The target is 6-carboxy-5,6,7,8-tetrahydropterin synthase from the Bacteroidota/Chlorobiota group.

Target sequence: MKTTIAKEFKWEMSHRLPYHNGPCRNIHGHTYKMRIEISGEPDKQGMLIDYFTITKIVEPLLEKLDHCFVCDDKDIDLIEFLKKMNFKILIIPYYSTAENLAKYIIFELIPHFETFVNIERIKVRVYETDDVYAELFFEFNRN

Starting binder sequence: MKLYKFEIYVELYAPGSKRPDVILEVPGSRFSSPEEAREFARSAVEEAAKFMPQLKEYTITVIRN

Predicted complex (target, then binder):
Amino acid sequence: MKTTIAKEFKWEMSHRLPYHNGPCRNIHGHTYKMRIEISGEPDKQGMLIDYFTITKIVEPLLEKLDHCFVCDDKDIDLIEFLKKMNFKILIIPYYSTAENLAKYIIFELIPHFETFVNIERIKVRVYETDDVYAELFFEFNRN
Amino acid sequence: MKLYKFEIYVELYAPGSKRPDVILEVPGSRFSSPEEAREFARSAVEEAAKFMPQLKEYTITVIRN
């Protein structure tokens, strides 16, 4: 029997989309929310994975994201300014769209969940606002 | 610039396998073109390769909604 459990996380983060025409080319921030869903077969005790283990896996990533400026690696002038001012930054290899953030996050998490052979599927959904989100599903096709 | 919704499917294979070991699904993602959606998918393959280098073959399917 397949079971899904979910946990939500929030953080504060700033970014900009330097190549877009409109307000998002300016530095701005969001209270981001993400929903992580883990799916698979429960073990003999009926446990898929406990919420503490999920939190322990995710918390180091949240500490990197929280209260930082996320920068794509081509935004060199902004990166140099933020470094000069000794601000907390995270550099990623693509624009900081919700889609790319979800991609970044899910691939940071997959290696930690891969070790649980009963886990078959991971979903990451990233909200920029209450009604705008991007999501990805990653499935181990183990059989 | 206008954005359109795409569904993206990526399948990763070990060499010679007819069955994917990994499936990535990206529903309703927003891009300005099919080419951007495909590049998003290609960069996801690069991310997977960092820790699953044995999955060297892949397919990408991009469908505009």
């Amino acid at each position: 029997m397949k079971t899904t459990i979910a946990k939500e996380f929030k953080w504060e983060m700033s970014h900009r989309l330097p190549y877009h025409n409109g307000p998002c080319r300016n530095i701005h921030g969001h209270t981001y929310k993400m929903r992580i869903e883990i799916s698979g077969e429960p073990d003999k005790q009926g446990m898929l994975i406990d919420y503490f283990t999920i939190t322990k896996i995710v918390e180091p990533l949240l500490e990197k994201l929280d209260h930082c400026f996320v920068c794509d690696d081509k935004d060199i002038d902004l990166i140099e300014f933020l470094k000069k001012m000794n601000f907390k930054i995270l550099i990623i290899p693509y624009y900081s769209t919700a889609e790319n953030l979800a991609k970044y996050i899910i691939f940071e998490l997959i290696p930690h969940f891969e070790t649980f052979v009963n886990i078959e599927r991971i979903k990451v959904r990233v909200y920029e606002t209450d009604d705008v989100y991007a999501e990805l599903f990653f499935e181990f096709n183990r059989n | 610039m206008k954005l359109y919704k795409f569904e993206i499917y990526v399948e990763l294979y070990a060499p010679g396998s007819k069955r994917p070991d990994v499936i990535l699904e990206v529903p309703g993602s927003r891009f300005s073109s099919p080419e951007e959606a495909r590049e998003f998918a290609r960069s996801a393959v690069e991310e997977a390769a960092k820790f699953m280098p044995q999955l060297k073959e892949y397919t990408i399917t991009v469908i505009r909604n």

All structures and binding effects described here, however believable, were computed rather than measured.

## Mutant 1: Phe40 to Asp

Phe40, in the binder's first helix, lay against target residues Glu99, Asn100, Lys103 and Leu136. Changing it to Asp sent computed binding sharply down, and no reliable complex emerged. A small, charged side chain probably could not replace the ring's broad cover, especially beside the acidic Glu99.

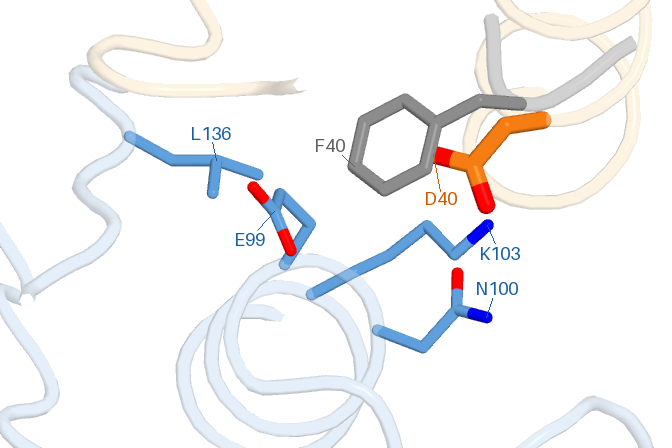
Phe40 to Asp, overlaid on the earlier pose near Glu99, Lys103 and Leu136, with the old side chain gray, the new one orange and target residues blue. Throughout, dashed lines are the polar contacts of just the one model drawn; the discussion ignores those that don't recur across predictions.

## Mutant 2: Glu47 to Leu

Further along that helix, Glu47 hydrogen-bonded to the target's Tyr94 and touched Phe107. With Leu there, predicted affinity decreased. Leu reached Lys103 and Phe107 but could not bond to Tyr94, a likely cause of the drop. Binder Phe40 also lost a backbone hydrogen bond to Lys103.

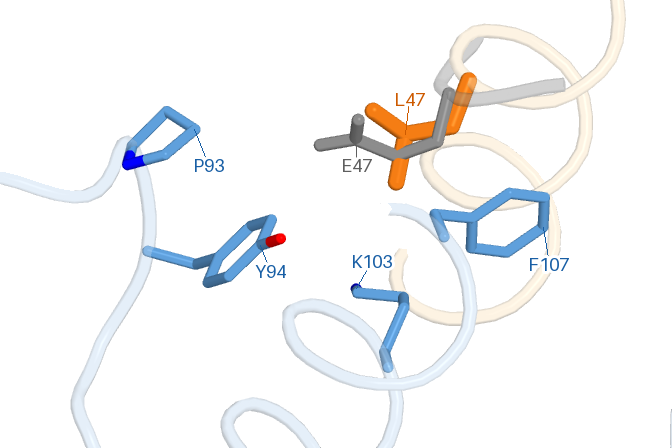
Glu47 to Leu, beside target Tyr94, Lys103 and Phe107.

## Mutant 3: Glu25 to Asp, Glu47 to Phe

Glu25, in the binder's second strand, formed a salt bridge with target Arg121 and a backbone bond with Phe137. It became Asp, while Glu47, the partner of Tyr94, became Phe. The mutant scored far below the starting design, and its placement was uncertain. Removing the Tyr94 bond may have contributed, but the two effects could not be separated.

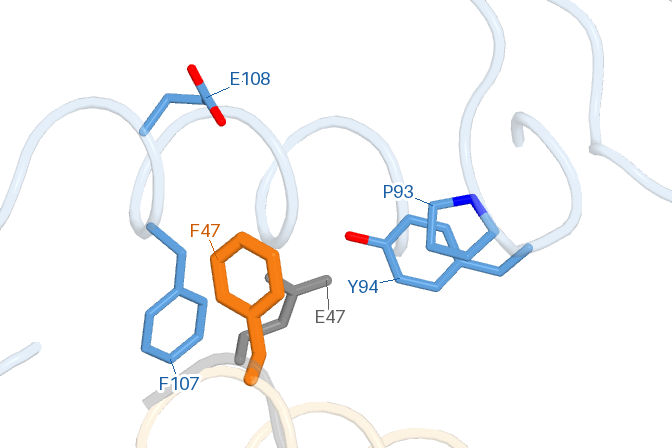
Glu47 to Phe, overlaid on the earlier pose near target Tyr94 and Phe107.

## Mutant 4: Glu25 to Phe, Phe51 to Met

Here Phe replaced Glu25, the partner of target Arg121, and Met replaced Phe51, a helix residue resting on target Phe107, Ile110 and Pro111. Predicted affinity decreased steeply, leaving no dependable pose. Flexible Met may have covered that nonpolar patch less well than a ring, though either change could have been responsible.

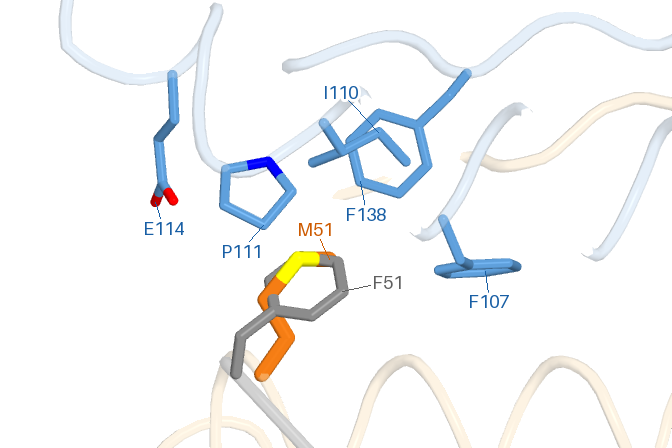
Phe51 to Met, near target Phe107, Ile110 and Pro111.

## Mutant 5: Leu24 to His, Glu47 to Leu

Strand residue Leu24 nestled among the target's Phe107, Leu136 and Phe138. It became His, and Glu47 again traded its Tyr94-bonding side chain for Leu. Computed binding went far down, with no trustworthy pose. Leu47 alone had cost less, suggesting that polar His suited this oily cluster poorly.

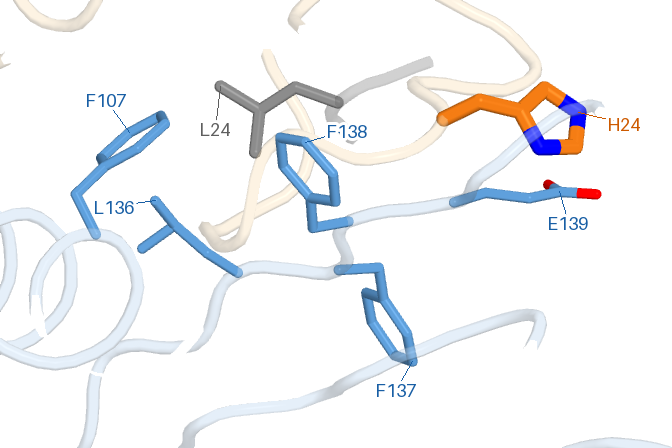
Leu24 to His, overlaid on the earlier pose near target Phe107, Leu136 and Phe138.

## Mutant 6: Phe31 to Leu

Phe31, in a binder loop, had no consistent contact with the target. Its Leu mutant scored far below the starting design and could not be placed reliably. Interface contacts did not explain this; perhaps the ring supported the binder's own fold.

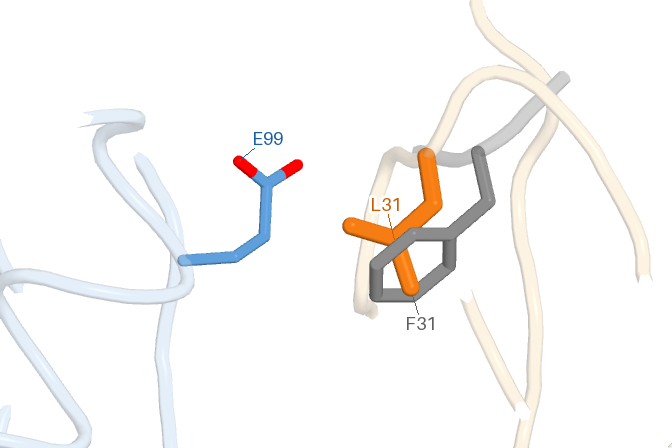
Phe31 to Leu, near target Glu99.

## Mutant 7: Asp21 to His

Asp21, in the binder's second strand, paired through its backbone with target Asn141. His at this position brought a large decrease in predicted affinity. The backbone bond survived, so the contacts left the loss unexplained.

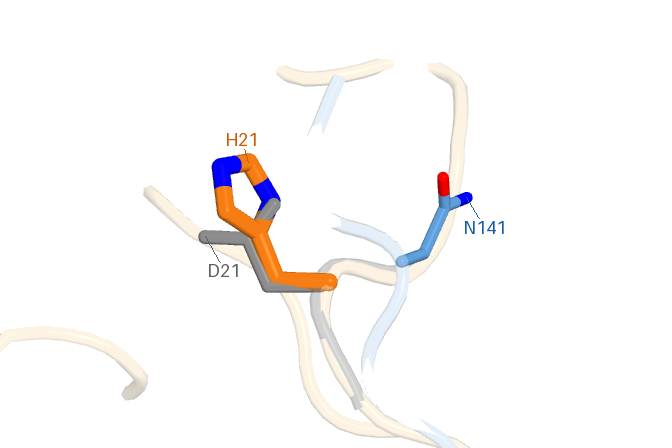
Asp21 to His, beside target Asn141.

## Mutant 8: Ile23 to Leu

Ile23 continued the strand pairing with a backbone bond to target Glu139. When it became Leu, computed binding went down heavily, although that bond remained. Ile branches close to the backbone and favors strands more than Leu does, so it may have steadied this segment.

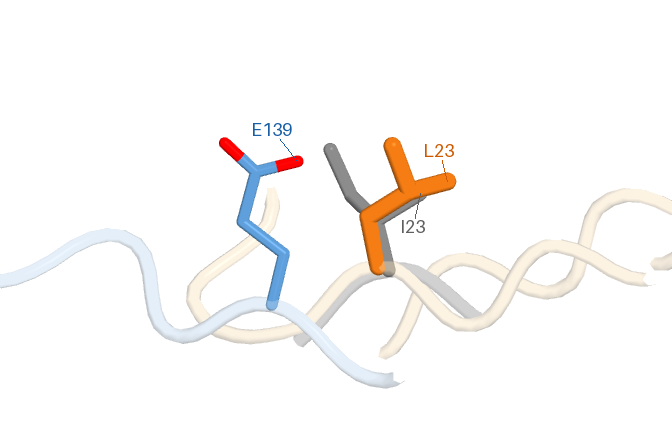
Ile23 to Leu, beside target Glu139.

## Mutant 9: Glu25 to Tyr, Ala41 to Gly

Glu25, which bonded to target Arg121 and the Phe137 backbone, became Tyr. Ala41, a helix residue without lasting target contacts, became Gly. Predicted affinity increased, making this the best design so far, and both changes were carried forward.

Tyr25 gave up the salt bridge but kept the backbone bond and settled against Phe137, while Gly41 still made no steady contact. Elsewhere, binder Tyr4 bonded to the target's Tyr133 backbone, Val22 reached Phe140 and Arg30 gained a salt bridge to Glu128, though Phe40 lost its bond to Lys103. Aromatic packing plausibly helped, but neither change was tested alone, and Phe25 had been part of a pair that scored poorly.

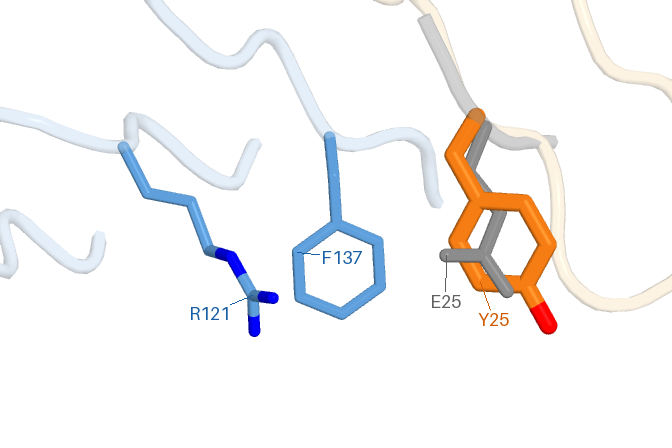
Glu25 to Tyr, with target Arg121 and Phe137.

## Mutant 10: Arg30 to Gln

Loop residue Arg30 now formed salt bridges with target Glu99 and Glu128. Replacing it with Gln left computed binding about level, and Arg was retained. Gln30 made a backbone hydrogen bond to Glu99, and binder Ser29 also touched that residue. Phe40 regained its Lys103 bond, while the Tyr4 and Phe31 contacts disappeared. These exchanges may have offset the lost salt bridges.

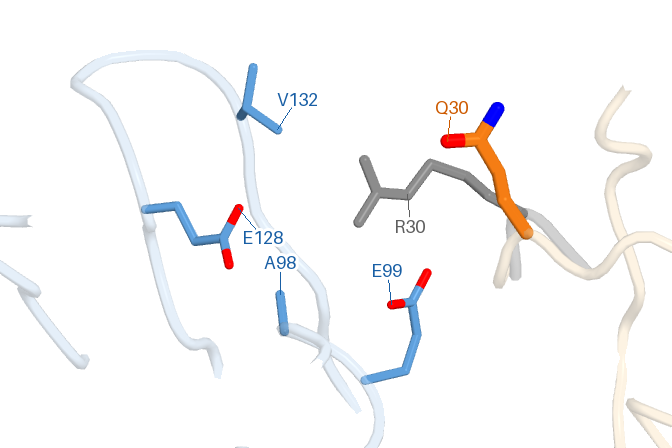
Arg30 to Gln, near target Glu99 and Glu128.

## Mutant 11: Pro27 to Asn, Arg30 to Gln

Pro27, just past the binder's pairing strand, rested on target Glu135 and Phe137. It became Asn, and Gln again replaced the salt-bridging Arg30. This mutant scored far below the best design so far.

Asn27 gained hydrogen bonds to Glu135 but left Phe137, and binder Tyr4, Val22 and Phe51 each lost a contact. Since Gln30 alone had been neutral, the likelier cause was losing Pro, whose rigid ring may have shaped the loop.

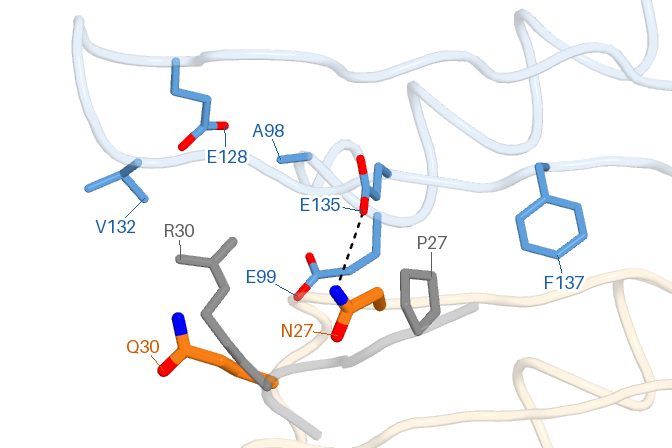
Pro27 to Asn and Arg30 to Gln, with target Glu99, Glu128, Glu135 and Phe137.

## Mutant 12: Val22 to Ala

Strand residue Val22 touched the target's Phe138 and Phe140. On changing it to Ala, computed binding went up, and this mutant became the best design so far. Ala22 touched only Phe138. The contacts offered no clear reason for the gain, though a smaller side chain may have let the strands fit together more easily.

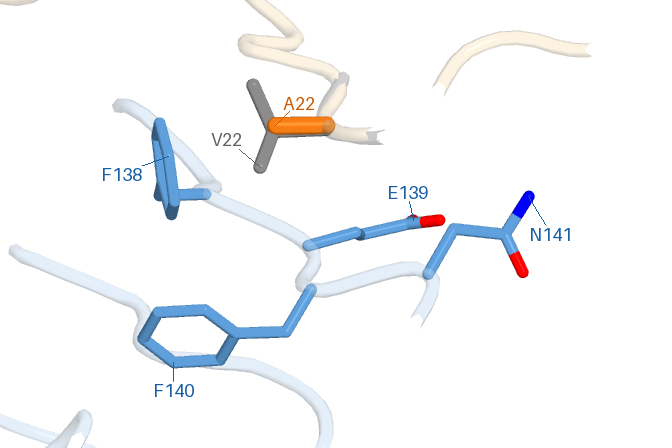
Val22 to Ala, beside target Phe138 and Phe140.

## Mutant 13: Leu24 to Asp, Phe40 to Leu

Asp replaced Leu24 amid target Phe107, Leu136 and Phe138, and Leu replaced Phe40 against Glu99, Asn100, Lys103 and Leu136. Predicted affinity decreased drastically, and no convincing complex formed. Burying a charge among nonpolar groups was probably costly, but losing the Phe40 ring could also have mattered.

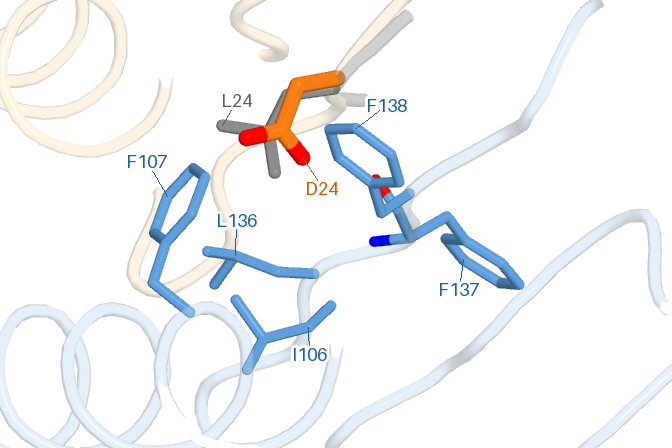
Leu24 to Asp, overlaid on the earlier pose near target Phe107, Leu136 and Phe138.

## Mutant 14: Val26 to Ile, Glu47 to Trp

Val26, a strand residue touching target Leu136, became Ile, and Glu47, which met Tyr94 and Phe107, became Trp. The pair scored below the best design so far.

Ile26 still touched Leu136. Trp47 spread over target Pro93, Tyr94, Tyr104 and Phe107, but without the hydrogen bond. Binder Arg19 gained a bond to Asn141, while Ala44 and Met52 lost contact with Phe107 and Phe140, respectively. Wider packing may not have repaid the missing Tyr94 bond, although Ile26's share was unknown.

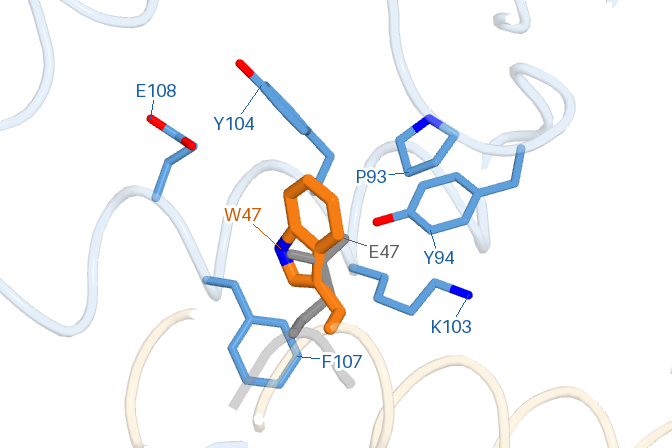
Glu47 to Trp, among target Pro93, Tyr94, Tyr104 and Phe107.

## Mutant 15: Pro27 to Ile, Ala48 to Phe

Pro27, lying on target Glu135 and Phe137, became Ile, and helix residue Ala48, touching Phe107, became Phe. Computed binding went down by a wide margin.

Ile27 touched Phe137 and bonded to the Glu135 backbone, and Phe48 reached both Phe107 and Phe138. Binder Arg30 gained a backbone bond to Glu99, but Leu3, Tyr4 and Phe31 lost their contacts. A looser loop, crowding by the new ring, or both could have been responsible.

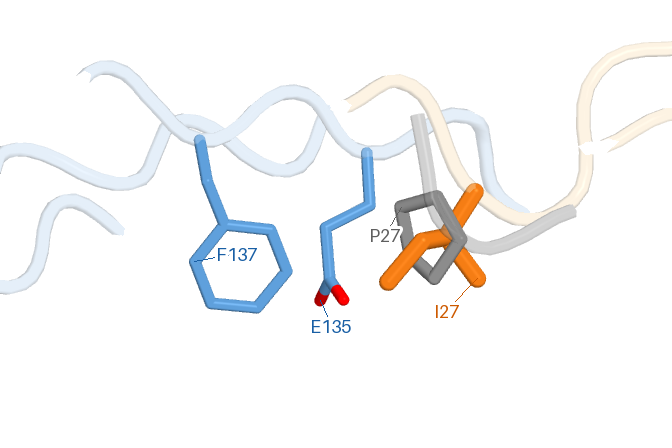
Pro27 to Ile, beside target Glu135 and Phe137.

## Mutant 16: Glu47 to Asp

Glu47, hydrogen-bonded to target Tyr94 and touching Phe107, was shortened to Asp. Predicted affinity was essentially unchanged, and Glu stayed. Asp47 preserved both interactions and also leaned on Tyr94, while binder Ala44 and Met52 each lost a contact. Keeping the hydrogen bond apparently mattered more than side-chain length.

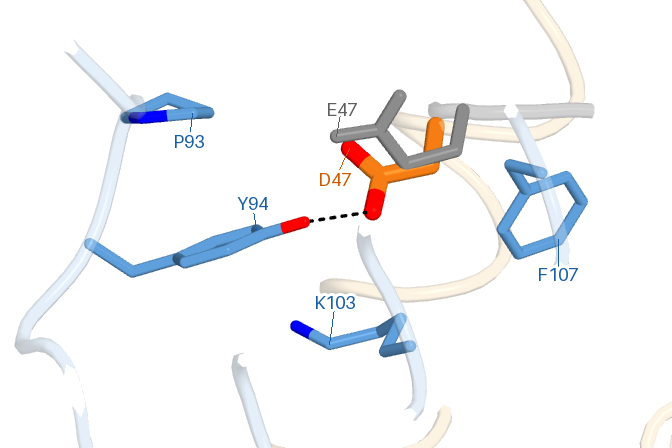
Glu47 to Asp, near target Tyr94 and Phe107.

## What the predictions favor

The best design overall was mutant 12, carrying Val22 to Ala, Glu25 to Tyr and Ala41 to Gly. It scored far above the starting design, with a confidently modelled interface.

Final binder sequence: MKLYKFEIYVELYAPGSKRPDAILYVPGSRFSSPEEAREFGRSAVEEAAKFMPQLKEYTITVIRN

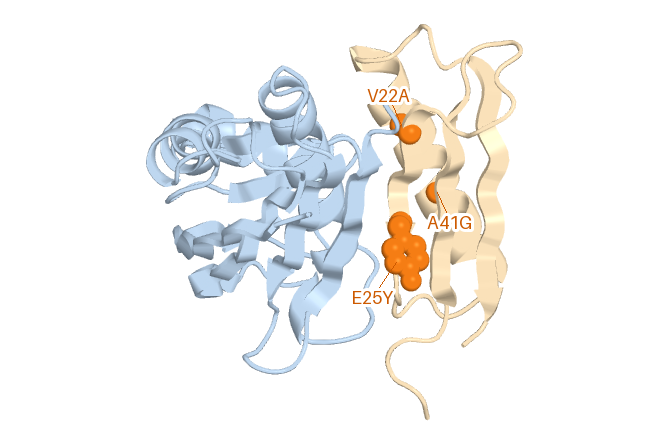
The final complex, with the target pale blue, the binder pale orange and the side chains that differ from the start as orange spheres.

The predictions favor a binder that pairs a strand with target residues Phe137 to Asn141 and lays a helix over Lys103 and Phe107. On the strand, they favor Asp21, a small Ala22, branched Ile23 and nonpolar Leu24, with Tyr25 against target Phe137, although Tyr25 was tested only alongside Gly41. On the helix, they favor the ring of Phe40 and an acidic residue at 47 to bond with target Tyr94. Phe51 and the small Ala48 also appear worth keeping, though both were changed only in pairs. In the loop, Pro27 and Phe31 are preferred, while position 30 accepts Arg or Gln.

The predictions argue against polar or charged groups at binder position 24, Asp at 40, and nonpolar replacements at 47. Extra contacts alone were a poor guide: several mutants gained them while computed binding went down.